Interviewer: What is the target, and where is the site?

Designer: It is Rpo4, a subunit of archaeal DNA-directed RNA polymerase. Our binder, a nanobody, is modelled against its N-terminal segment and nearby helices. All structures and effects here come from computation, not experiment.

Interviewer: The target sequence is: MAKYLTLAEVKDILREENEKRDLNSLQKSALAHAEEFAKLSAEDSRKLVEELMQLDFVDERHAVKIADILPIHPDQVRVLYTKEKIVLPPEDIKKILDIVAKYI

The starting nanobody, numbered sequentially along its chain, is: EVQLVESGGGLVQAGDSLRLSCTASGRTSSINRMAWFRQAPGKEREFVSVIVLVLDITDYADSVRGRFSISADSAKNTVYLQMNSLKPEDTAVYYCAVVGLGRATKSTLEKKVTHWGQGTQVTVSS

In silico complex, binder last:
């Protein structure tokens, strides 16, 4: 089961919930953020996450971040891994960028 | 491919409790929303409950609200339906379902189902 949601997924889910009842303040903030920054459809964002996770070095947490950011430069990928003390080889960064390029 | 297996059905007395389980296997990382439906003999299949997994947003049919509770254990790839204060009217085959994202009402949610389980029988005798 999914452990993380993309911003596009958060947007769709919270819009649907808001049709049923008023959102609380945390939900309102999350929806506002997701509406501003979500780039792909929820369906395409999840497809991208699944494709990225076919790489054995990409977990769901990073796949979701990559799907939200849609990096086009190696530096954008490197920044996502910096706090975790992981240095991806250039070949692995290229694999990520090649997958993301399908969705831009 | 996703497969869903329901379990926990059976024969119980009115007023009893029962917990159904639905375990998913295969490509489970794409599952964001799951639901329970039920079908009584001679009736159309009806919505029972839905959960959005990560956000833990739940909803229920009016006929079960306050008596049934949906929950999930993502580590076990399992969704549960806790059924309390069971009535003979709750007798049905209960189906677990994966529901795609998208706008739906309680009456149209079934149109968004992408995968069904085989069902588990619940029989409530008076």
């Amino acid at each position: 089961m999914a452990k993380y949601l993309t911003l596009a997924e958060v947007k769709d889910i919270l819009r649907e919930e808001n049709e049923k009842r008023d959102l609380n303040s945390l939900q309102k903030s999350a929806l506002a953020h997701a509406e501003e920054f979500a780039k792909l459809s929820a369906e395409d964002s999840r497809k991208l996450v699944e494709e990225l996770m076919q790489l054995d070095f990409v977990d769901e947490r990073h796949a979701v971040k990559i799907a939200d950011i849609l990096p086009i430069h190696p530096d954008q990928v490197r920044v996502l891994y910096t706090k975790e003390k992981i240095v991806l080889p250039p070949e692995d960064i290229k694999k990520i960028l090649d997958i993301v390029a399908k969705y831009i | 491919e996703v497969q869903l297996v329901e379990s926990g059905g059976g024969l119980v007395q009115a007023g009893d409790s029962l917990r159904l389980s639905c375990t998913a296997s295969g490509r489970t990382s794409s599952i964001n929303r799951m639901a329970w439906f039920r079908q009584a003999p001679g009736k159309e299949r009806e919505f029972v409950s839905v959960i959005v997994l990560v956000l833990d947003i739940t909803d229920y049919a009016d006929s079960v609200r306050g008596r049934f509770s949906i929950s999930a254990d993502s580590a076990k790839n399992t969704v549960y339906l806790q059924m309390n204060s069971l009535k003979p009217e709750d007798t049905a085959v209960y189906y677990c379902a994966v529901v795609g994202l998208g706008r739906a009402t309680k009456s149209t949610l079934e149109k968004k189902v992408t995968h069904w389980g085989q069902g588990t029988q619940v029989t409530v005798s008076s």

We begin with binder mutations N32→I in CDR1 and V52→K in CDR2. What happens?

Designer: The pair is predicted to boost binding greatly and gives us the working design. N32 hydrogen-bonds to target E9, whereas isoleucine packs against target L5, E9 and R46. Lysine keeps valine's contact with target I13 and adds a salt bridge to E16, though it nears the target's positive K20. Binder D59 and L101 lose contacts, but the new packing and charge pairing may outweigh that.

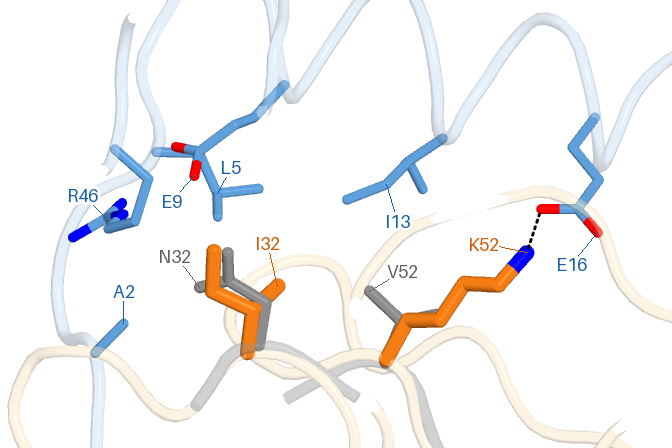
N32→I and V52→K near target L5, E9 and E16, with old side chains gray, new ones orange and target residues blue. Dashes in these pictures mark polar contacts in a single prediction; a bond that most other predictions lack is treated as absent in the text.

Interviewer: What about V54→I in CDR2 with R103→G in CDR3?

Designer: Predicted binding is reduced. Isoleucine adds target A2 to valine's contacts with K3, Y4 and L5, but glycine gives up the salt bridge to target E19. Either mutation could be responsible.

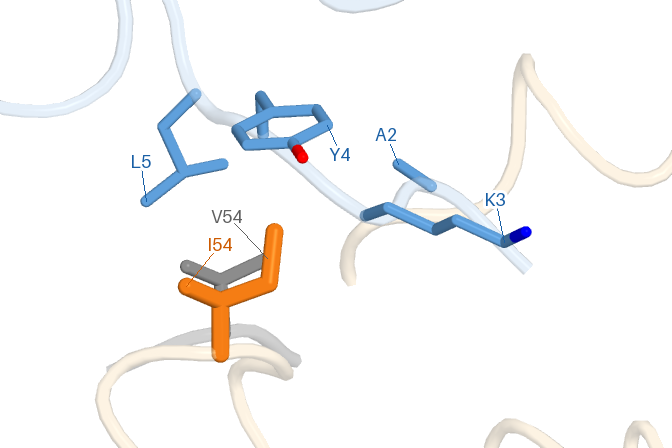
V54→I beside target A2, K3, Y4 and L5.

Interviewer: And I32→L, D59→T and G102→N?

Designer: That ranks worse. Leucine retains target E9 but loses L5 and R46, suggesting that shape matters as well as hydrophobicity. The other two positions go from grazing the target to having no stable contact.

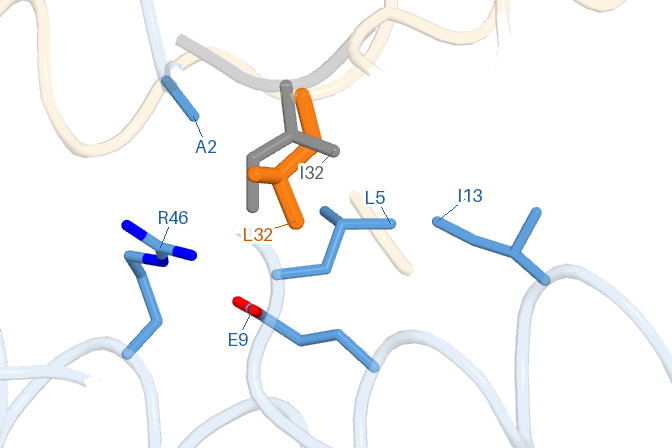
I32→L near target L5, E9 and R46.

Interviewer: How do L55→R, I57→Y and A104→H fare?

Designer: They rank far worse, and the complex cannot be modelled reliably. In the working design, L55 nestles against target L5, I13 and L14, I57 meets target E17, and A104's backbone hydrogen-bonds to target E16. A charge in that hydrophobic patch is a plausible problem.

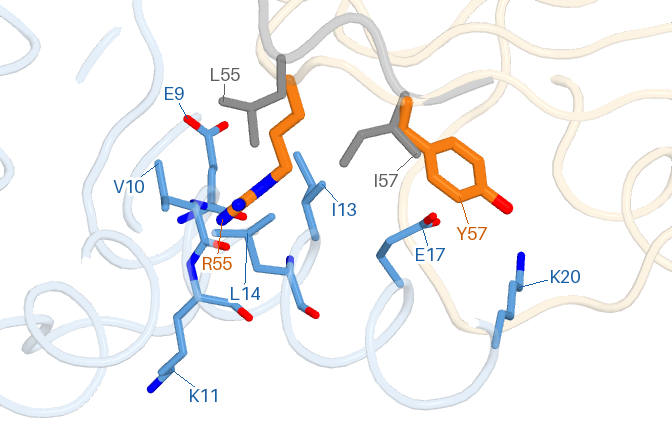
L55→R and I57→Y overlaid on the earlier pose, near target I13, L14 and E17.

Interviewer: The next round pairs S30→A with V54→T.

Designer: It is predicted to diminish binding sharply. Alanine keeps contact with target E50. Threonine gains a hydrogen bond to the target's A2 backbone but loses packing against K3 and Y4, perhaps a poor trade.

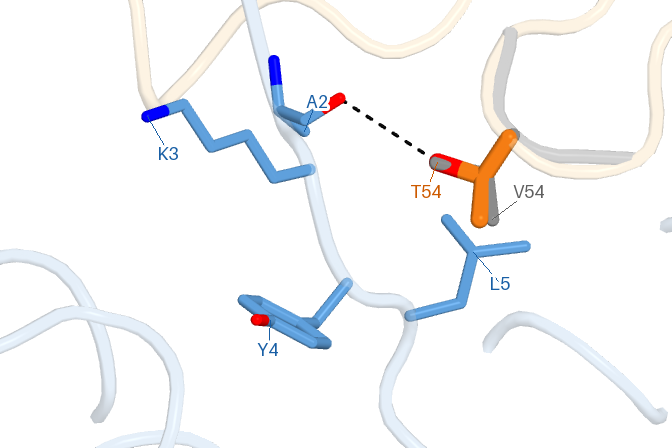
V54→T beside target A2, K3, Y4 and L5.

Interviewer: What do S29→D and I32→V do?

Designer: They are predicted to be deleterious. Position 29 still touches target M53 but loses its backbone hydrogen bond to R46. The shorter valine reaches target R46 but no longer L5 or E9.

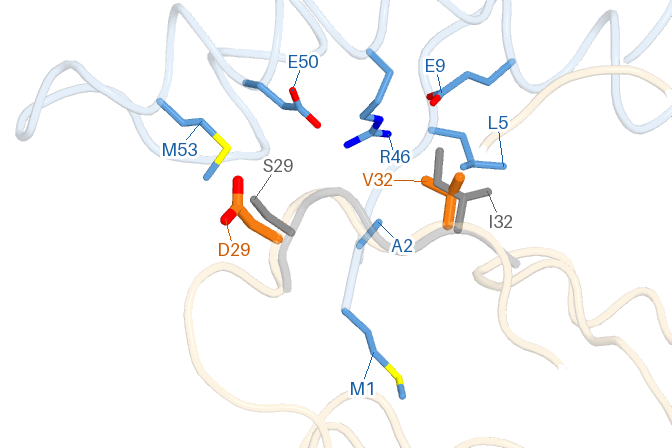
S29→D and I32→V near target L5, R46 and M53.

Interviewer: Suppose I32→N restores the asparagine, alongside V54→I.

Designer: That variant is predicted to bind far worse. Its placement is too uncertain to read contacts from, though it removes the isoleucine that lies against target L5.

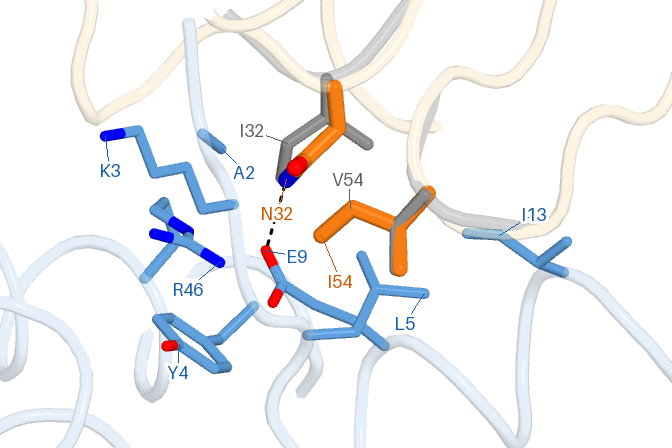
V54→I and I32→N near target Y4, L5 and E9.

Interviewer: And V54→I with G102→P?

Designer: It ranks worse. Isoleucine again adds target A2, and proline rests on target D12, I13 and E16, where glycine only brushes E16. However, binder I32 loses target E9 and R46, and binder M34 loses target M1. Local gains may cost contacts elsewhere.

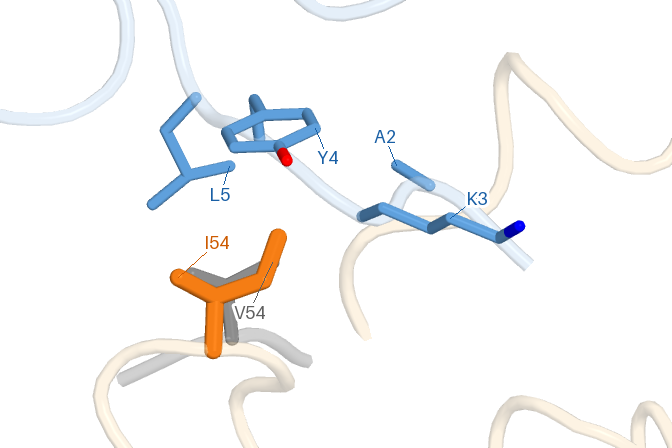
V54→I beside target A2, K3, Y4 and L5.

Interviewer: What comes of S30→R, V54→R and A104→G?

Designer: Predicted binding is greatly reduced, with no dependable structure. Arginine may be too long and polar for valine's place against target K3, Y4 and L5, but its effect isn't isolated.

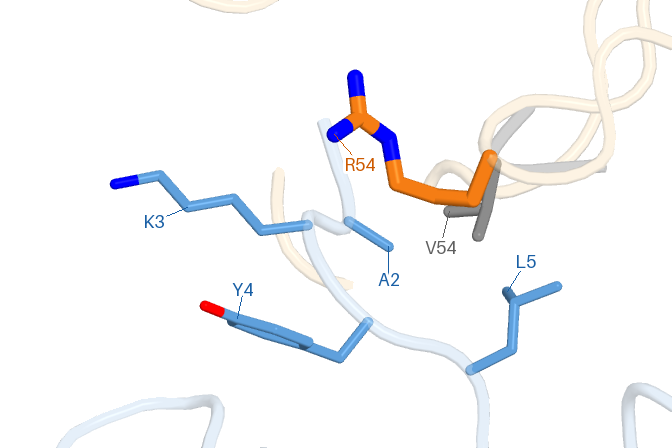
V54→R beside target A2, K3, Y4 and L5.

Interviewer: How about I32→H, R103→K and K111→E?

Designer: They rank far worse, and the new contacts are unknown. The mutations alter I32's nonpolar surface and the partner of target E19, while binder K111 has no lasting contact to lose.

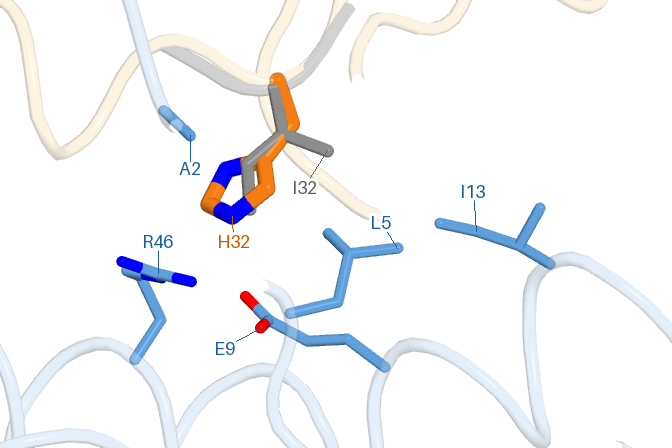
I32→H near target L5, E9 and R46.

Interviewer: Then S30→F, I31→Y and D59→N?

Designer: The set is predicted to be strongly deleterious, leaving the pose unresolved. Binder S30 normally touches target E50, while I31 lies against target M1 and pairs backbones with A2. Two aromatic rings might disturb that arrangement.

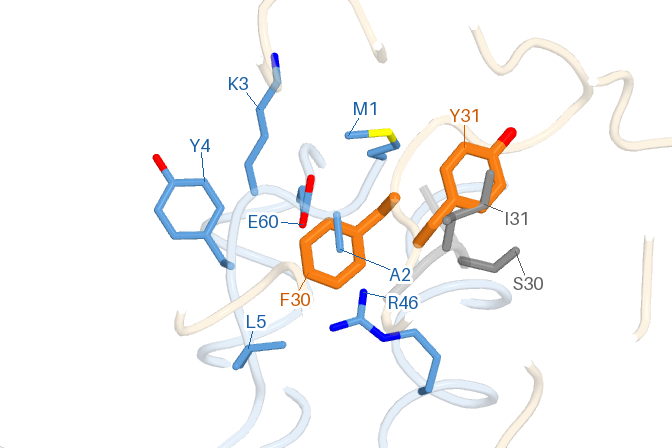
S30→F and I31→Y overlaid on the earlier pose, near target M1, A2 and R46.

Interviewer: What happens with I32→Y and K52→I?

Designer: They are predicted to diminish binding greatly. Tyrosine keeps only target L5. Isoleucine preserves the contact with target I13 but cannot form the salt bridge to E16. Much of the first round's new chemistry disappears.

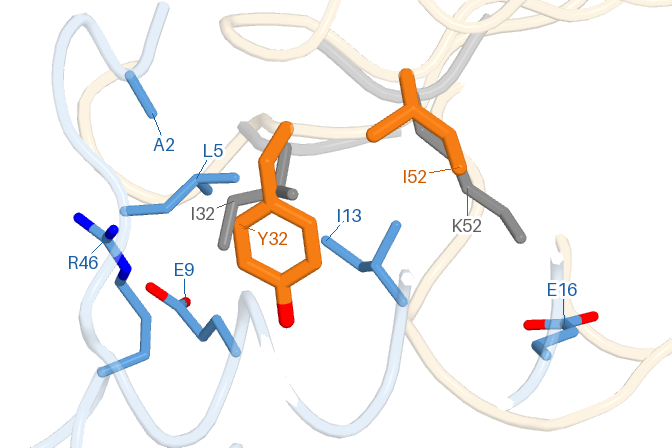
I32→Y and K52→I near target L5, I13 and E16.

Interviewer: And S29→N, L53→R and L55→E?

Designer: That ranks far worse, without a trustworthy pose. Both leucines cover hydrophobic target residues, M1 for one and L5, I13 and L14 for the other. Burying charges there is probably costly.

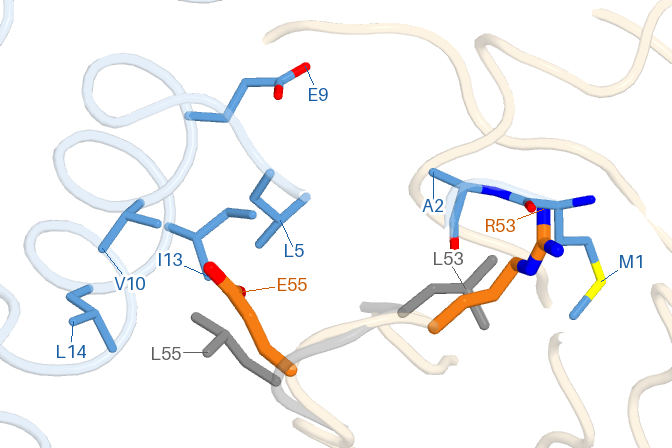
L55→E and L53→R overlaid on the earlier pose, near target M1, L5 and I13.

Interviewer: What about I57→W with A104→V?

Designer: Predicted binding is much reduced. Larger side chains could crowd the target helix at E17 and E16, where the originals make contact, but there is no reliable model to confirm it.

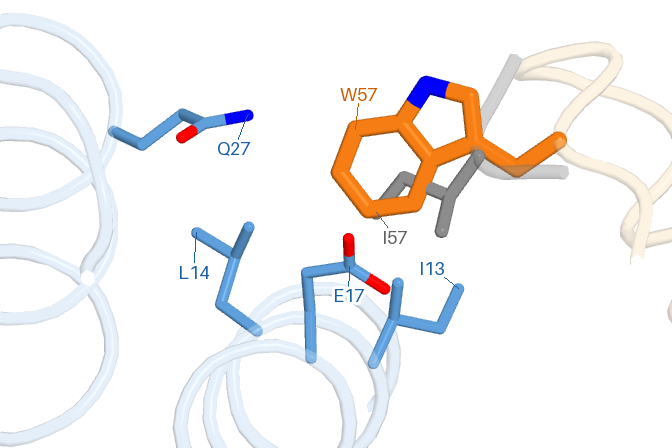
I57→W near target I13, L14, E17 and Q27.

Interviewer: This round combines L53→Y, D59→E and L109→Y.

Designer: Predicted binding is improved, and all three join the working design. Y53 keeps target M1, adds packing against A2 and hydrogen-bonds to its backbone. The longer E59 forms a salt bridge with target K20, which aspartate only skims. Y109 hydrogen-bonds to target E16 and K20, where leucine has no steady hold. Any of these may contribute.

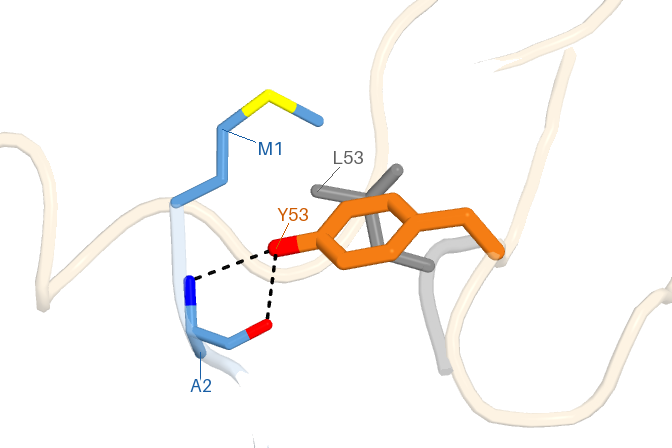
L53→Y beside target M1 and A2.

Interviewer: From there, what do I32→T and L101→F do?

Designer: The variant is predicted to bind worse. Threonine keeps target L5 but loses R46. Phenylalanine retains target A42 but exchanges E9 and I13 for E43 and R46, possibly a poorer setting for a hydrophobic group.

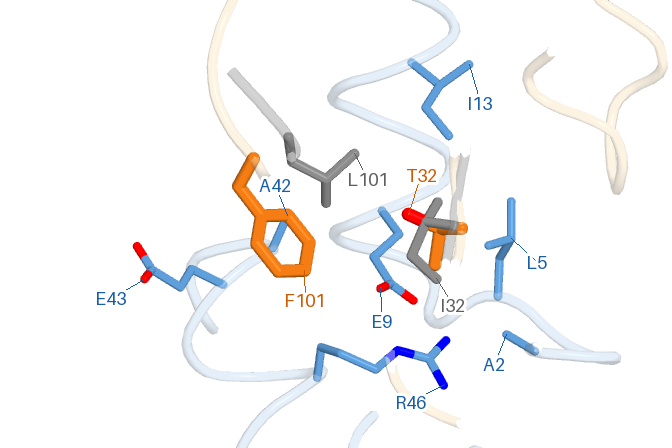
L101→F and I32→T near target L5, A42, E43 and R46.

Interviewer: And L101→R with Y109→L?

Designer: That ranks worse too. Arginine leaves target E9 and I13, touching A42 and E43, and leucine cannot make tyrosine's hydrogen bonds. Binder R33 also loses its salt bridge to target E16.

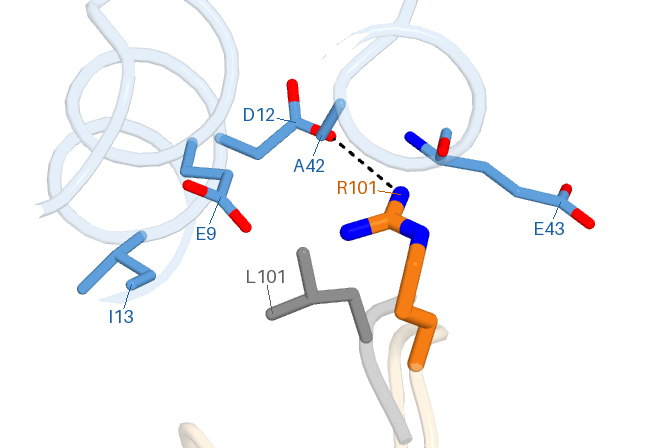
L101→R near target E9, I13, A42 and E43.

Interviewer: How do T28→N and S30→Y compare?

Designer: They are predicted to be roughly neutral and aren't kept. Asparagine preserves threonine's hydrogen bonds to the target's M1 backbone. Tyrosine packs against target R46 and E50, which serine hardly reaches, but losses at binder I32, M34 and Y109 may offset that.

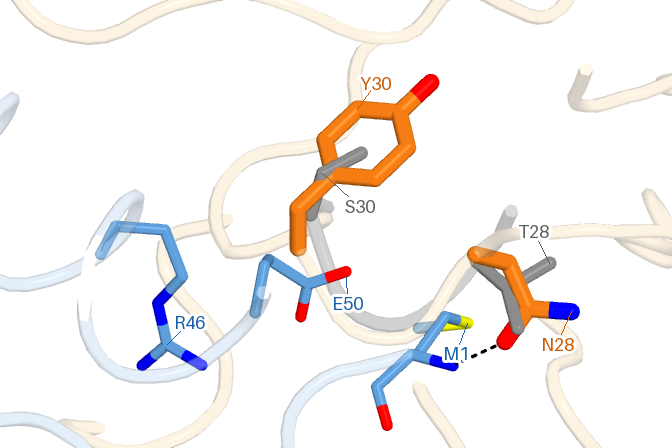
T28→N and S30→Y near target M1, R46 and E50.

Interviewer: What about G102→K with Y109→W?

Designer: They are predicted to boost binding, and both are kept. Tryptophan replaces tyrosine's hydrogen bonds with packing against target E16, while K102 makes no stable contact. Binder K52 gains a salt bridge to target E17 and escapes target K20's like charge, and binder K112 pairs with target E16, although R103's bridge to target E19 goes. The benefit may be partly indirect.

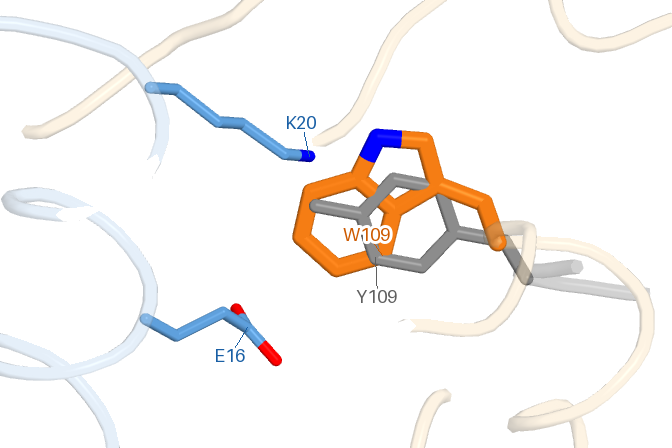
Y109→W beside target E16 and K20.

Interviewer: Which design is best overall?

Designer: The one carrying N32→I, V52→K, L53→Y, D59→E, G102→K and L109→W, which is predicted to bind far better than the start, with a confidently modelled interface. Its sequence is: EVQLVESGGGLVQAGDSLRLSCTASGRTSSIIRMAWFRQAPGKEREFVSVIKYVLDITEYADSVRGRFSISADSAKNTVYLQMNSLKPEDTAVYYCAVVGLKRATKSTWEKKVTHWGQGTQVTVSS

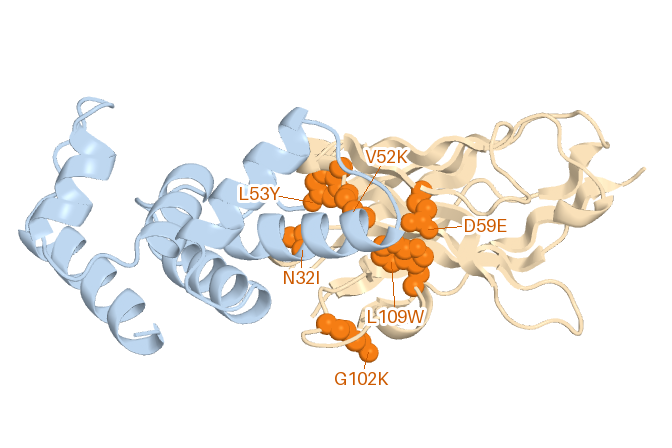
The final complex, with the target pale blue, the binder pale orange and side chains that differ from the start as orange spheres.

Interviewer: So what does this target want from a binder?

Designer: The predictions favor a hydrophobic center, with binder I32, V54 and L55 gathered on target L5, and binder L55 and L101 covering target I13. The target's M1 and A2 are held by backbone pairing with binder T28 and I31, and by a tyrosine at 53.

Around that center they favor complementary charges: binder R33, K52 and K112 facing the target's acidic E16 and E17 patch, and glutamate at 59 facing target K20 and R21. An aromatic ring at 109 also engages target E16.

They disfavor charged or polar replacements at 54 and 55, arginine at 53, bulky rings at 31 and 57, and replacing I32 or L101. Since the mutations always come in groups, these are inferences about each position, best supported where a pattern recurs, as at 32 and 54.